A binder for this site on the CHCH domain-containing protein from Ostreococcus had to meet two kinds of chemistry on one largely helical surface. Nonpolar side chains offered a patch to bury, while the acidic and basic groups nearby would need polar partners in exchange for any water they lost.

The target sequence was: MSDEEARASAVPASAMLFAVHKHLQTRCAEKTSAFLKCKKGDQDPEKCLRQGAAMTGCLVEVLRDLKATCGDELNAYAECLDYRSNNFEKCRREQEAFETKCSLGK

The starting binder was an antibody Fv: VH: EVKLQESGPSLVKPSQTLSLTCSVTGDSVADGKWSWIRQFPGNRLEYMGFVDASGDTYYNPSLKSRISITRDTSKNQYYLDLNSVTTEDTAVYYCANHLLTYWGQGTTVTVSS VL: DIELTQSPATLSVTPGNSVSISCRASQSLLNSLFQNSLFWYQQKSHESPRLLIKYAKKLLSGIPSRFSGSGSGTDFTLSINSVETEDLAVYFCQQKLNNRTTFGGGTKLEIK

Structure prediction before any mutation:
Amino acid sequence: MSDEEARASAVPASAMLFAVHKHLQTRCAEKTSAFLKCKKGDQDPEKCLRQGAAMTGCLVEVLRDLKATCGDELNAYAECLDYRSNNFEKCRREQEAFETKCSLGK
Amino acid sequence: EVKLQESGPSLVKPSQTLSLTCSVTGDSVADGKWSWIRQFPGNRLEYMGFVDASGDTYYNPSLKSRISITRDTSKNQYYLDLNSVTTEDTAVYYCANHLLTYWGQGTTVTVSS
Amino acid sequence: DIELTQSPATLSVTPGNSVSISCRASQSLLNSLFQNSLFWYQQKSHESPRLLIKYAKKLLSGIPSRFSGSGSGTDFTLSINSVETEDLAVYFCQQKLNNRTTFGGGTKLEIK
């Protein structure tokens, strides 16, 4: 499968984005900020395509790295959040297992 | 250990509403996402829909005008209502968690005059 | 919705031999984690379905190692190495991309 097909195949479910939000905040803050600043300064969507691609690329890299290191733990945490409609308090066991294996301080 | 058990009538007349109950133990209906699935004669499985912890639902488009999934969190139960049934709705009905890792035993419902 | 096509519909095998069951999806089942949202179930007579394999390849705890899954994107295979008489069942694939769950039509495994 091509890289373009992988990037276009699906948007992450909300449960997955909530599961990894801390890792995204840690690794992708500058690219996210650059995209948001571009959108505030210019409403033309074509002028922020490069910043959007950088942000999306960072997201893909983070997810790929987490899958390689702690994919089972990430899946279990995301499945719990999906099952519990993003109620973090009901998924603390899964969260701890995930965040222990894929620590935020890397 | 999560357990699910279907209950309701085994015979329903055409044009009536099929109503089933799923009783859940080992987990809270209020805190989960819960599904109904049916299996026709000849083994074909059809996913019918779910209700989530917020009370929001998803319904299979083929059933959307006829199906309702609700819950009563004080009884730890959730429900299937299927309106205007025909003989083609004859099936084994299963309740299950959304991950489809825990299933009830199934209840056979026959739609017949 | 995503259609799943299983083949064959019925499969007959002598115990000890190996079999493969095919599931083809009408579109790619890869999710944003590059995992295939494809699951395999076994259903013995008078029982509810039992999950065997998650995400195309992940064998669940307690399932015999003679079961395995392979494939990616749209083409998937459930393999049973050295079939035993207890494997008599109907096998289903199931997809759950974007909460729009569908099932394959099933493959009945018969033991000679």

All structures and binding effects described here were computed, and none was measured. Binder residues are marked HC (heavy chain) or LC (light chain), and unmarked residues belong to the target. Numbering runs sequentially along each chain and follows no antibody scheme.

The first design combined HC aspartate 31 to arginine with LC tyrosine 55 to histidine. The aspartate, in CDR-H1, had formed a salt bridge with Lys90 and a backbone hydrogen bond to Arg84. The tyrosine, in CDR-L2, had rested against Asn75 and Glu79, hydrogen bonding to the latter. The predicted effect was strongly negative, and no reliable binding geometry emerged. Placing a positive charge beside Lys90 was a plausible cause, although the two mutations were not separated.

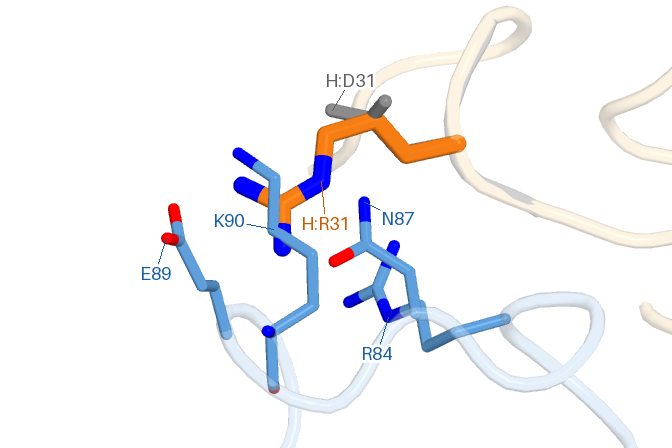
HC aspartate 31 to arginine, overlaid on the earlier pose, with the old side chain gray, the new one orange, and target Arg84, Asn87, Glu89 and Lys90 blue. Throughout, dashed lines are the polar contacts of just the one model drawn; the text counts only contacts that most of the models share.

The next design changed HC glycine 32 to lysine, at a CDR-H1 position that had only grazed Tyr83 and Arg84. The modelled interaction became much weaker than that of the starting binder. The complex could not be placed with confidence, so contacts offered no explanation. The loop may have needed the small size or backbone freedom of glycine.

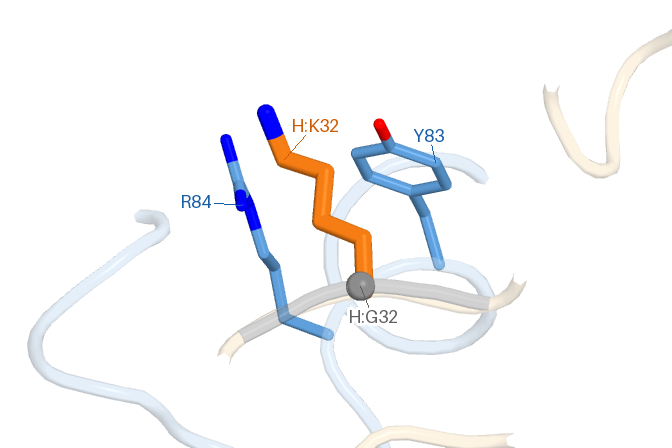
HC glycine 32 to lysine, overlaid on the earlier pose beside target Tyr83 and Arg84.

In CDR-L1, LC leucine 33 to methionine replaced a residue that had lain against Met16, Leu63 and Leu74, with its backbone hydrogen bonded to Lys67. The mutation was predicted to be tolerated, without gain, and was not kept. Methionine reached the same nonpolar partners but lacked the backbone bond, which suggested that one long hydrophobic side chain served about as well as another.

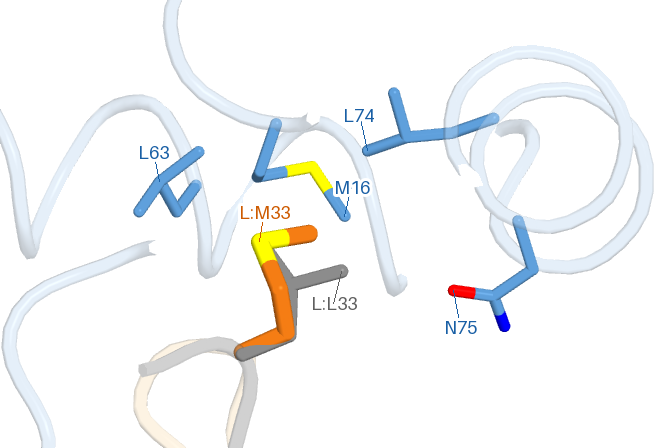
LC leucine 33 to methionine near target Met16, Leu63, Leu74 and Asn75.

LC leucine 33 to alanine cut that same side chain, which had spanned Met16, Leu63 and Leu74, back to a methyl group. The predicted effect was positive, making this the best design so far. Alanine touched only Met16, but LC Phe34 gained packing against Leu63 and Lys67, and LC Lys96 formed a salt bridge with Asp82. The smaller residue probably let other parts of the binder settle closer.

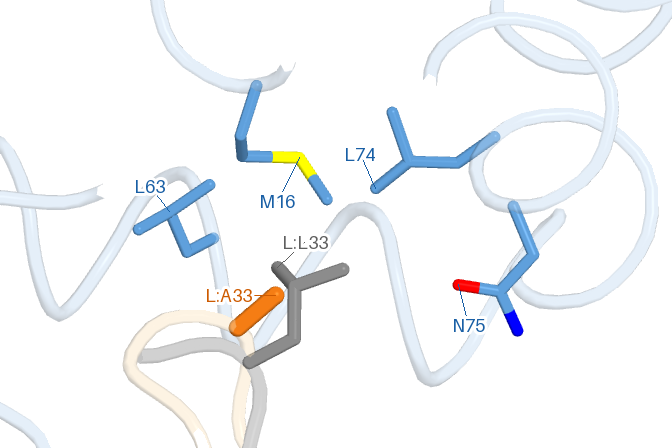
LC leucine 33 to alanine near target Met16, Leu63, Leu74 and Asn75.

With the alanine carried forward, the next mutation was LC phenylalanine 34 to glutamine. The ring had covered Val60, Leu63, Arg64 and Lys67. The modelled interaction got weaker, so phenylalanine stayed. Glutamine preserved the backbone hydrogen bond to Lys67 but none of the packing. A polar amide was presumably a poor match for a surface built from aliphatic residues and the hydrocarbon stems of arginine and lysine.

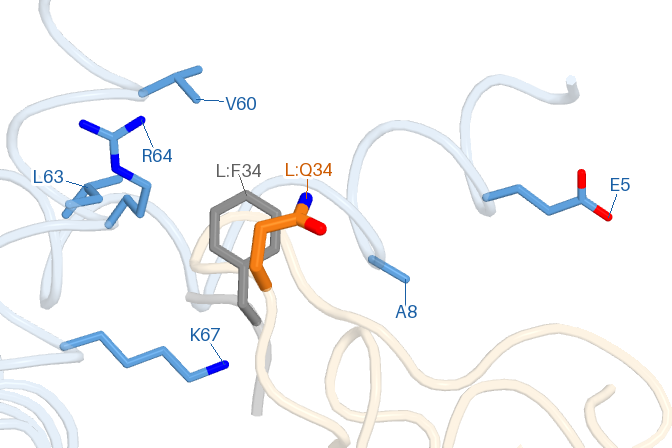
LC phenylalanine 34 to glutamine, with target residues including Val60, Leu63, Arg64 and Lys67.

HC aspartate 27 to methionine altered a CDR-H1 residue that had made a hydrogen bond to Tyr83 and a salt bridge with Arg84. This was predicted to be severely damaging. No dependable pose remained to inspect, but an uncharged thioether would be expected to replace neither interaction well.

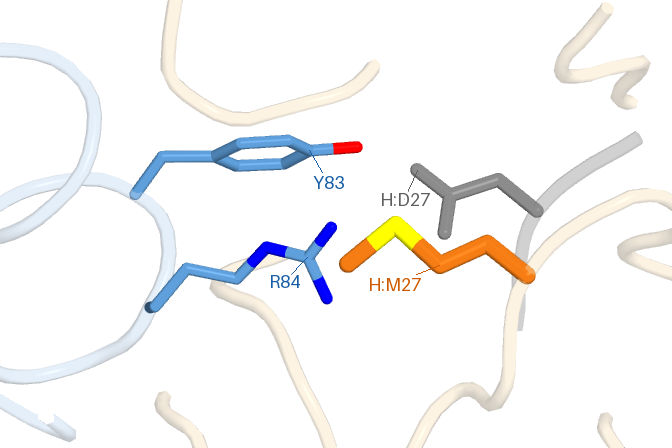
HC aspartate 27 to methionine beside target Tyr83 and Arg84.

HC aspartate 27 to glutamine put a neutral, polar side chain where the carboxylate had engaged Tyr83 and Arg84. The predicted effect was again strongly negative, and the binding geometry was uncertain. Because glutamine can still hydrogen bond, the two replacements together pointed to a need for the negative charge, the shorter reach of aspartate, or both.

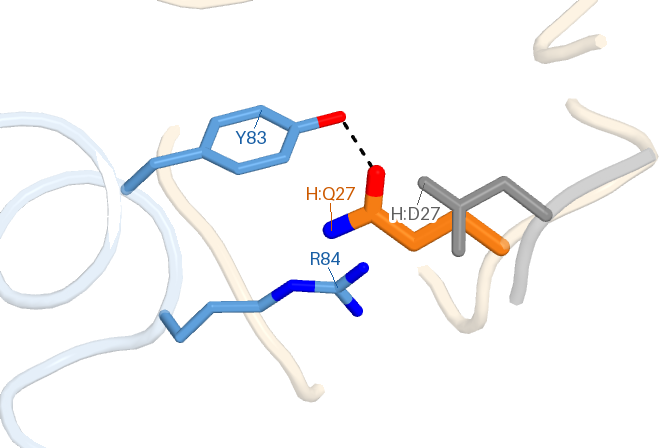
HC aspartate 27 to glutamine beside target Tyr83 and Arg84.

Another design paired LC serine 32 to isoleucine with LC serine 37 to methionine, both in CDR-L1. The first serine had touched Pro12, while the second had no persistent target contact. The modelled interaction got stronger, and both mutations joined LC Ala33 in the best design so far. The binder shifted, with LC Ile32 meeting Ala13, Met16, Leu17 and Leu63, while LC Asn98 reached Ala8 and LC Asn99 reached Val11. Burial of the isoleucine on this nonpolar patch was a likely contributor. LC Met37 made no lasting contact, but it could have influenced the shape of the loop, so neither mutation could be credited alone.

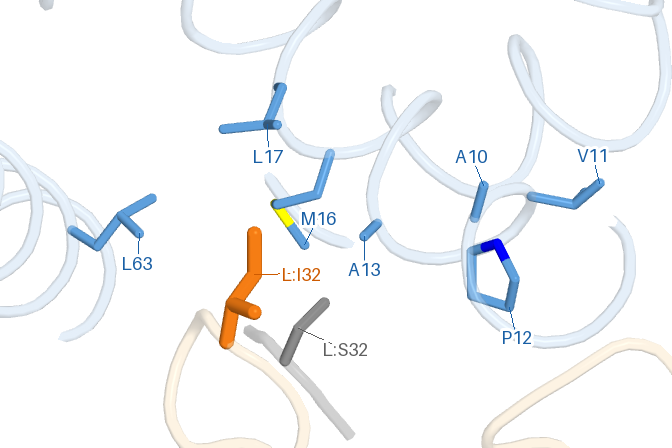
LC serine 32 to isoleucine, with target residues including Pro12, Ala13, Met16, Leu17 and Leu63.

On that background, LC alanine 33 to leucine restored the original residue where alanine had contacted only Met16. The predicted effect was negative, and alanine was retained. Leucine touched both Met16 and Leu63, but LC Ile32 lost those same partners and LC Phe34 lost Arg64. The adjacent bulky side chains appeared to compete for one small patch.

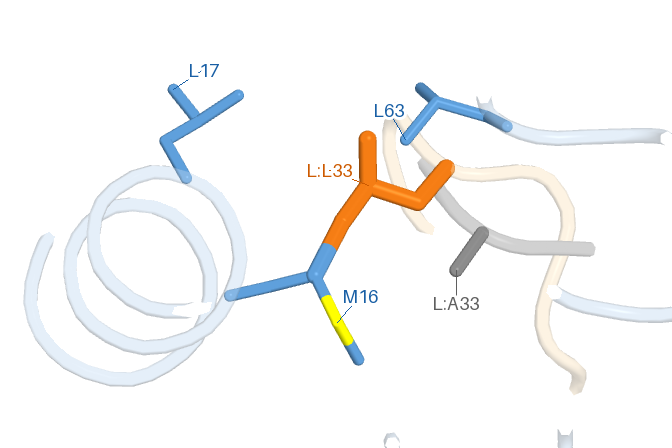
LC alanine 33 to leucine near target Met16, Leu17 and Leu63.

In CDR-H2, HC aspartate 52 to tyrosine changed a residue in only marginal contact with Ser85. The modelled interaction weakened sharply, and the binder had no well-defined placement. So slight an original contact did not explain the result, though the large ring may have crowded the interface or disturbed the loop.

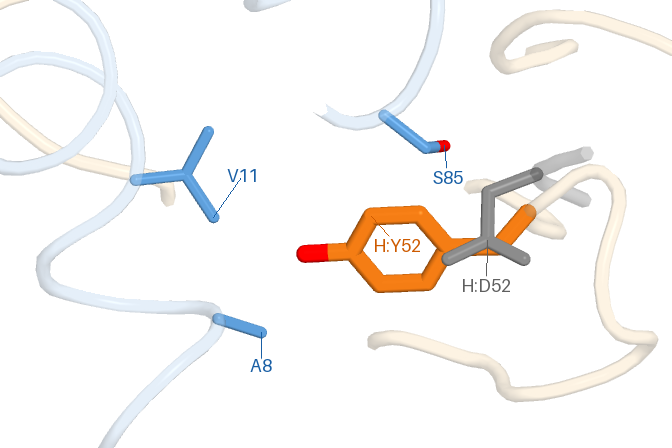
HC aspartate 52 to tyrosine, with target Ala8, Val11 and Ser85.

LC alanine 33 to methionine was then combined with LC lysine 58 to leucine. The alanine had touched Met16, and the lysine, in CDR-L2, had formed a salt bridge with Asp72. Together they were predicted to be highly damaging, with no trustworthy pose. Leucine could not supply the charge pair, and methionine may have crowded LC Ile32, but the share of each was unknown.

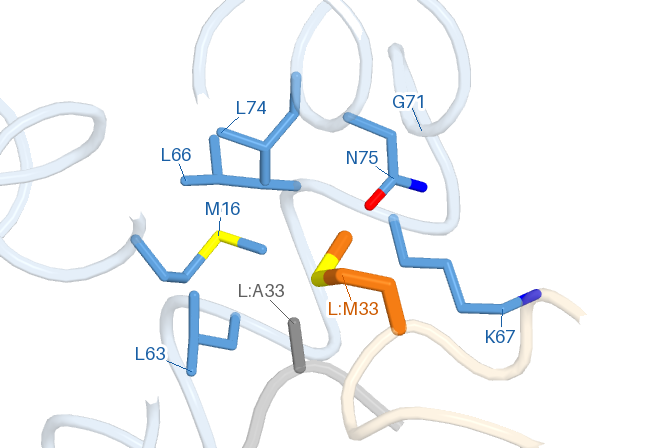
LC alanine 33 to methionine, with target residues including Met16, Leu63, Lys67 and Leu74.

The following design carried LC tyrosine 55 to phenylalanine and LC leucine 97 to phenylalanine. The tyrosine had packed against Asn75 and Glu79 and hydrogen bonded to Glu79, while the leucine, in CDR-L3, had just brushed Pro12. The predicted effect was neutral, and neither was adopted. LC Phe55 kept the packing without the hydrogen bond, and LC Phe97 remained at the fringe of Pro12. Elsewhere, LC Lys54 gained packing against Glu79, while LC Ile32 lost Met16 and LC Asn98 lost Ala8. The tyrosine hydroxyl seemed dispensable, at least in this pairing.

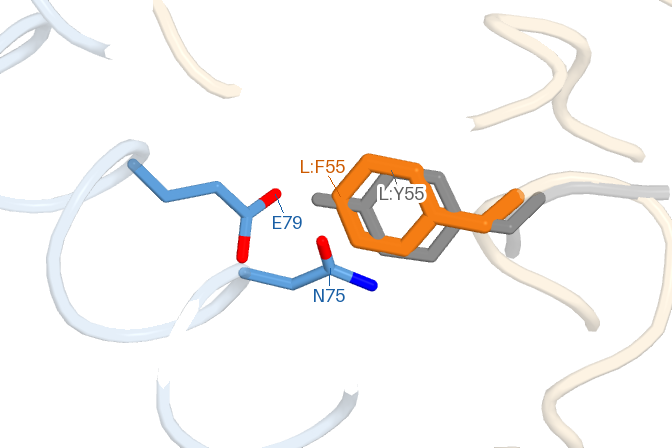
LC tyrosine 55 to phenylalanine beside target Asn75 and Glu79.

HC leucine 99 to tyrosine replaced a CDR-H3 side chain that had sat against Glu79 and Tyr83. The modelled interaction became far weaker. Tyrosine kept those contacts and added packing and a hydrogen bond with Asp82. However, HC Lys33 lost its hydrogen bond to the Asp82 backbone, LC Lys96 lost its salt bridge to that residue, and LC Asn99 left Val11. The larger side chain apparently displaced interactions worth more than those it added.

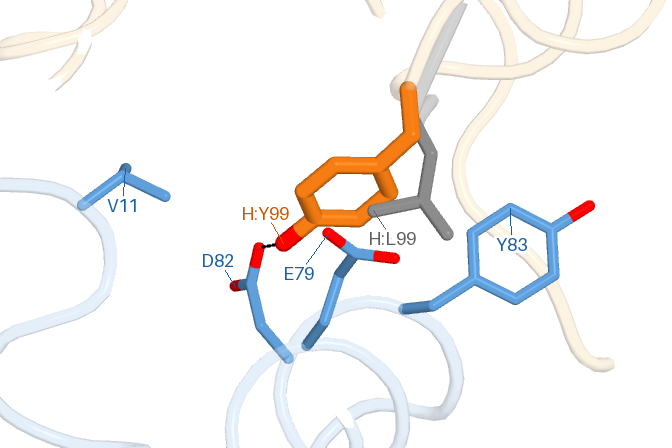
HC leucine 99 to tyrosine among target Val11, Glu79, Asp82 and Tyr83.

Next came HC tyrosine 59 to phenylalanine with LC lysine 54 to leucine. The tyrosine, in CDR-H2, had no consistent target contact, and the lysine, a framework residue, had formed a salt bridge with Glu79. The pair was predicted to be damaging. Neither new residue held a contact, and the links from HC Lys33 to the Asp82 backbone, LC Lys96 to Asp82 and LC Asn98 to Ala8 disappeared. Removing a positive charge near this acidic stretch seemed the likelier cause, although it was not tested alone.

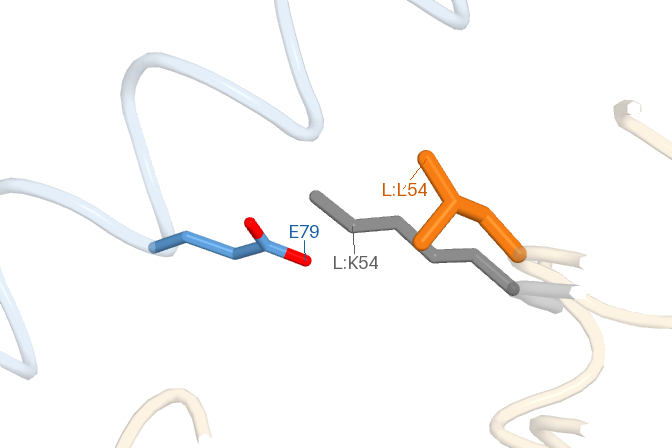
LC lysine 54 to leucine beside target Glu79.

HC tyrosine 59 to aspartate, made on its own, introduced a charge where the ring had no steady partner on the target. It was predicted to be tolerated, leaving the best design so far unchanged. Aspartate also made no lasting contact, consistent with a position outside the interface.

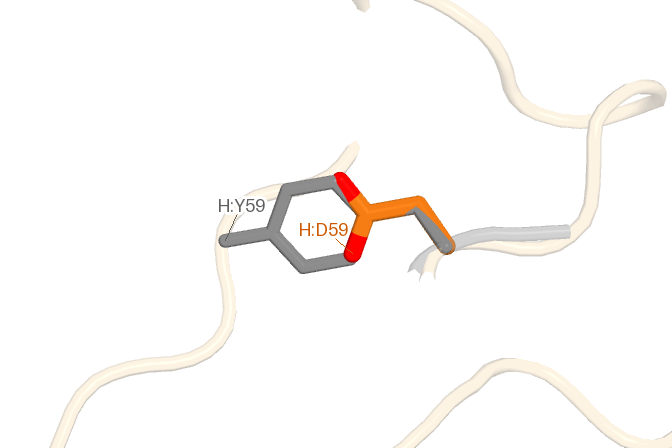
HC tyrosine 59 to aspartate, with no target residue near enough to be drawn.

LC glutamine 35 to asparagine shortened, by one methylene group, a CDR-L1 side chain that had rested against Asn75. The mutation was predicted to be advantageous and was kept. Asparagine formed hydrogen bonds with Lys67 and Asn75, although LC Ile32 lost Met16 and LC Asn98 lost Ala8. The shorter side chain probably held its amide in a better position for these polar partners.

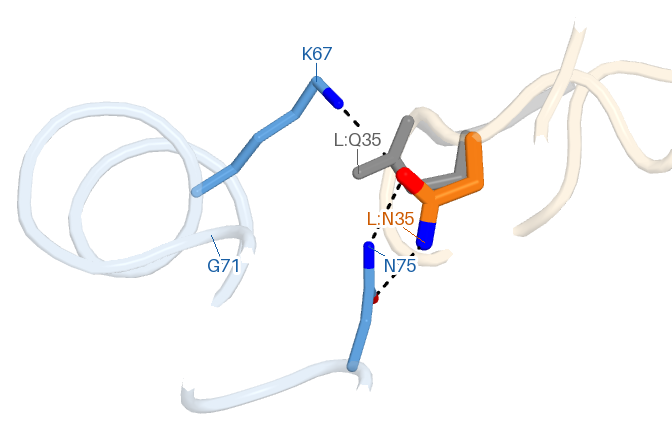
LC glutamine 35 to asparagine near target Lys67, Gly71 and Asn75.

That design was the best overall, and its sequence was: VH: EVKLQESGPSLVKPSQTLSLTCSVTGDSVADGKWSWIRQFPGNRLEYMGFVDASGDTYYNPSLKSRISITRDTSKNQYYLDLNSVTTEDTAVYYCANHLLTYWGQGTTVTVSS VL: DIELTQSPATLSVTPGNSVSISCRASQSLLNIAFNNMLFWYQQKSHESPRLLIKYAKKLLSGIPSRFSGSGSGTDFTLSINSVETEDLAVYFCQQKLNNRTTFGGGTKLEIK

It carried LC serine 32 to isoleucine, LC leucine 33 to alanine, LC glutamine 35 to asparagine and LC serine 37 to methionine, all in CDR-L1. Its modelled interaction was much stronger than that of the starting binder, and its interface was predicted with moderate confidence.

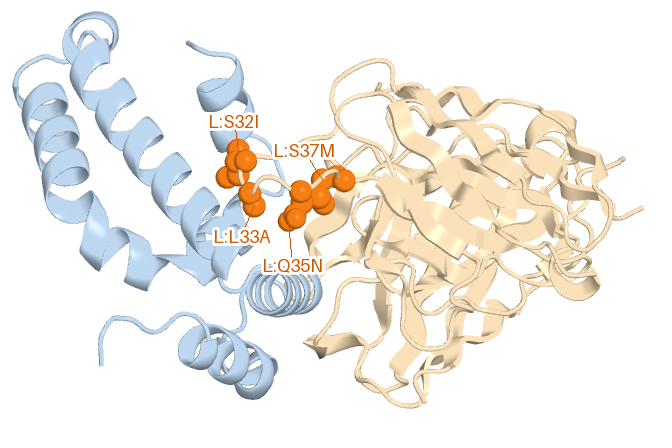
The whole final complex, with the target pale blue, the binder pale orange, and the side chains that differ from the start as orange spheres.

On the nonpolar patch around Met16, Val60 and Leu63, the predictions favored hydrophobic residues sized to fit together: a small alanine at LC 33, an aromatic ring at LC 34, and isoleucine at LC 32, which was tested only alongside LC Met37. At the edge of that patch, they favored a short amide at LC 35 for Lys67 and Asn75.

Across the charged surface, the favored designs kept complementary charges. HC Asp27 and HC Asp31 faced Arg84 and Lys90, HC Lys33 and LC Lys96 shared Asp82, and LC Lys54 and LC Lys58 met Glu79 and Asp72. Of these, only HC Asp27 was mutated in isolation. An aromatic ring at LC 55 lay over Asn75 and Glu79, while HC Trp34, HC Asn97 and HC Leu99 packed around Tyr83.

The predictions disfavored designs that removed or reversed those charges, replaced LC Phe34 with a polar side chain, enlarged LC Ala33, or put bulkier residues at HC 32, HC 52 or HC 99. At LC 33 and HC 99, a residue that made more contacts of its own gave weaker predicted binding when other binder residues lost theirs.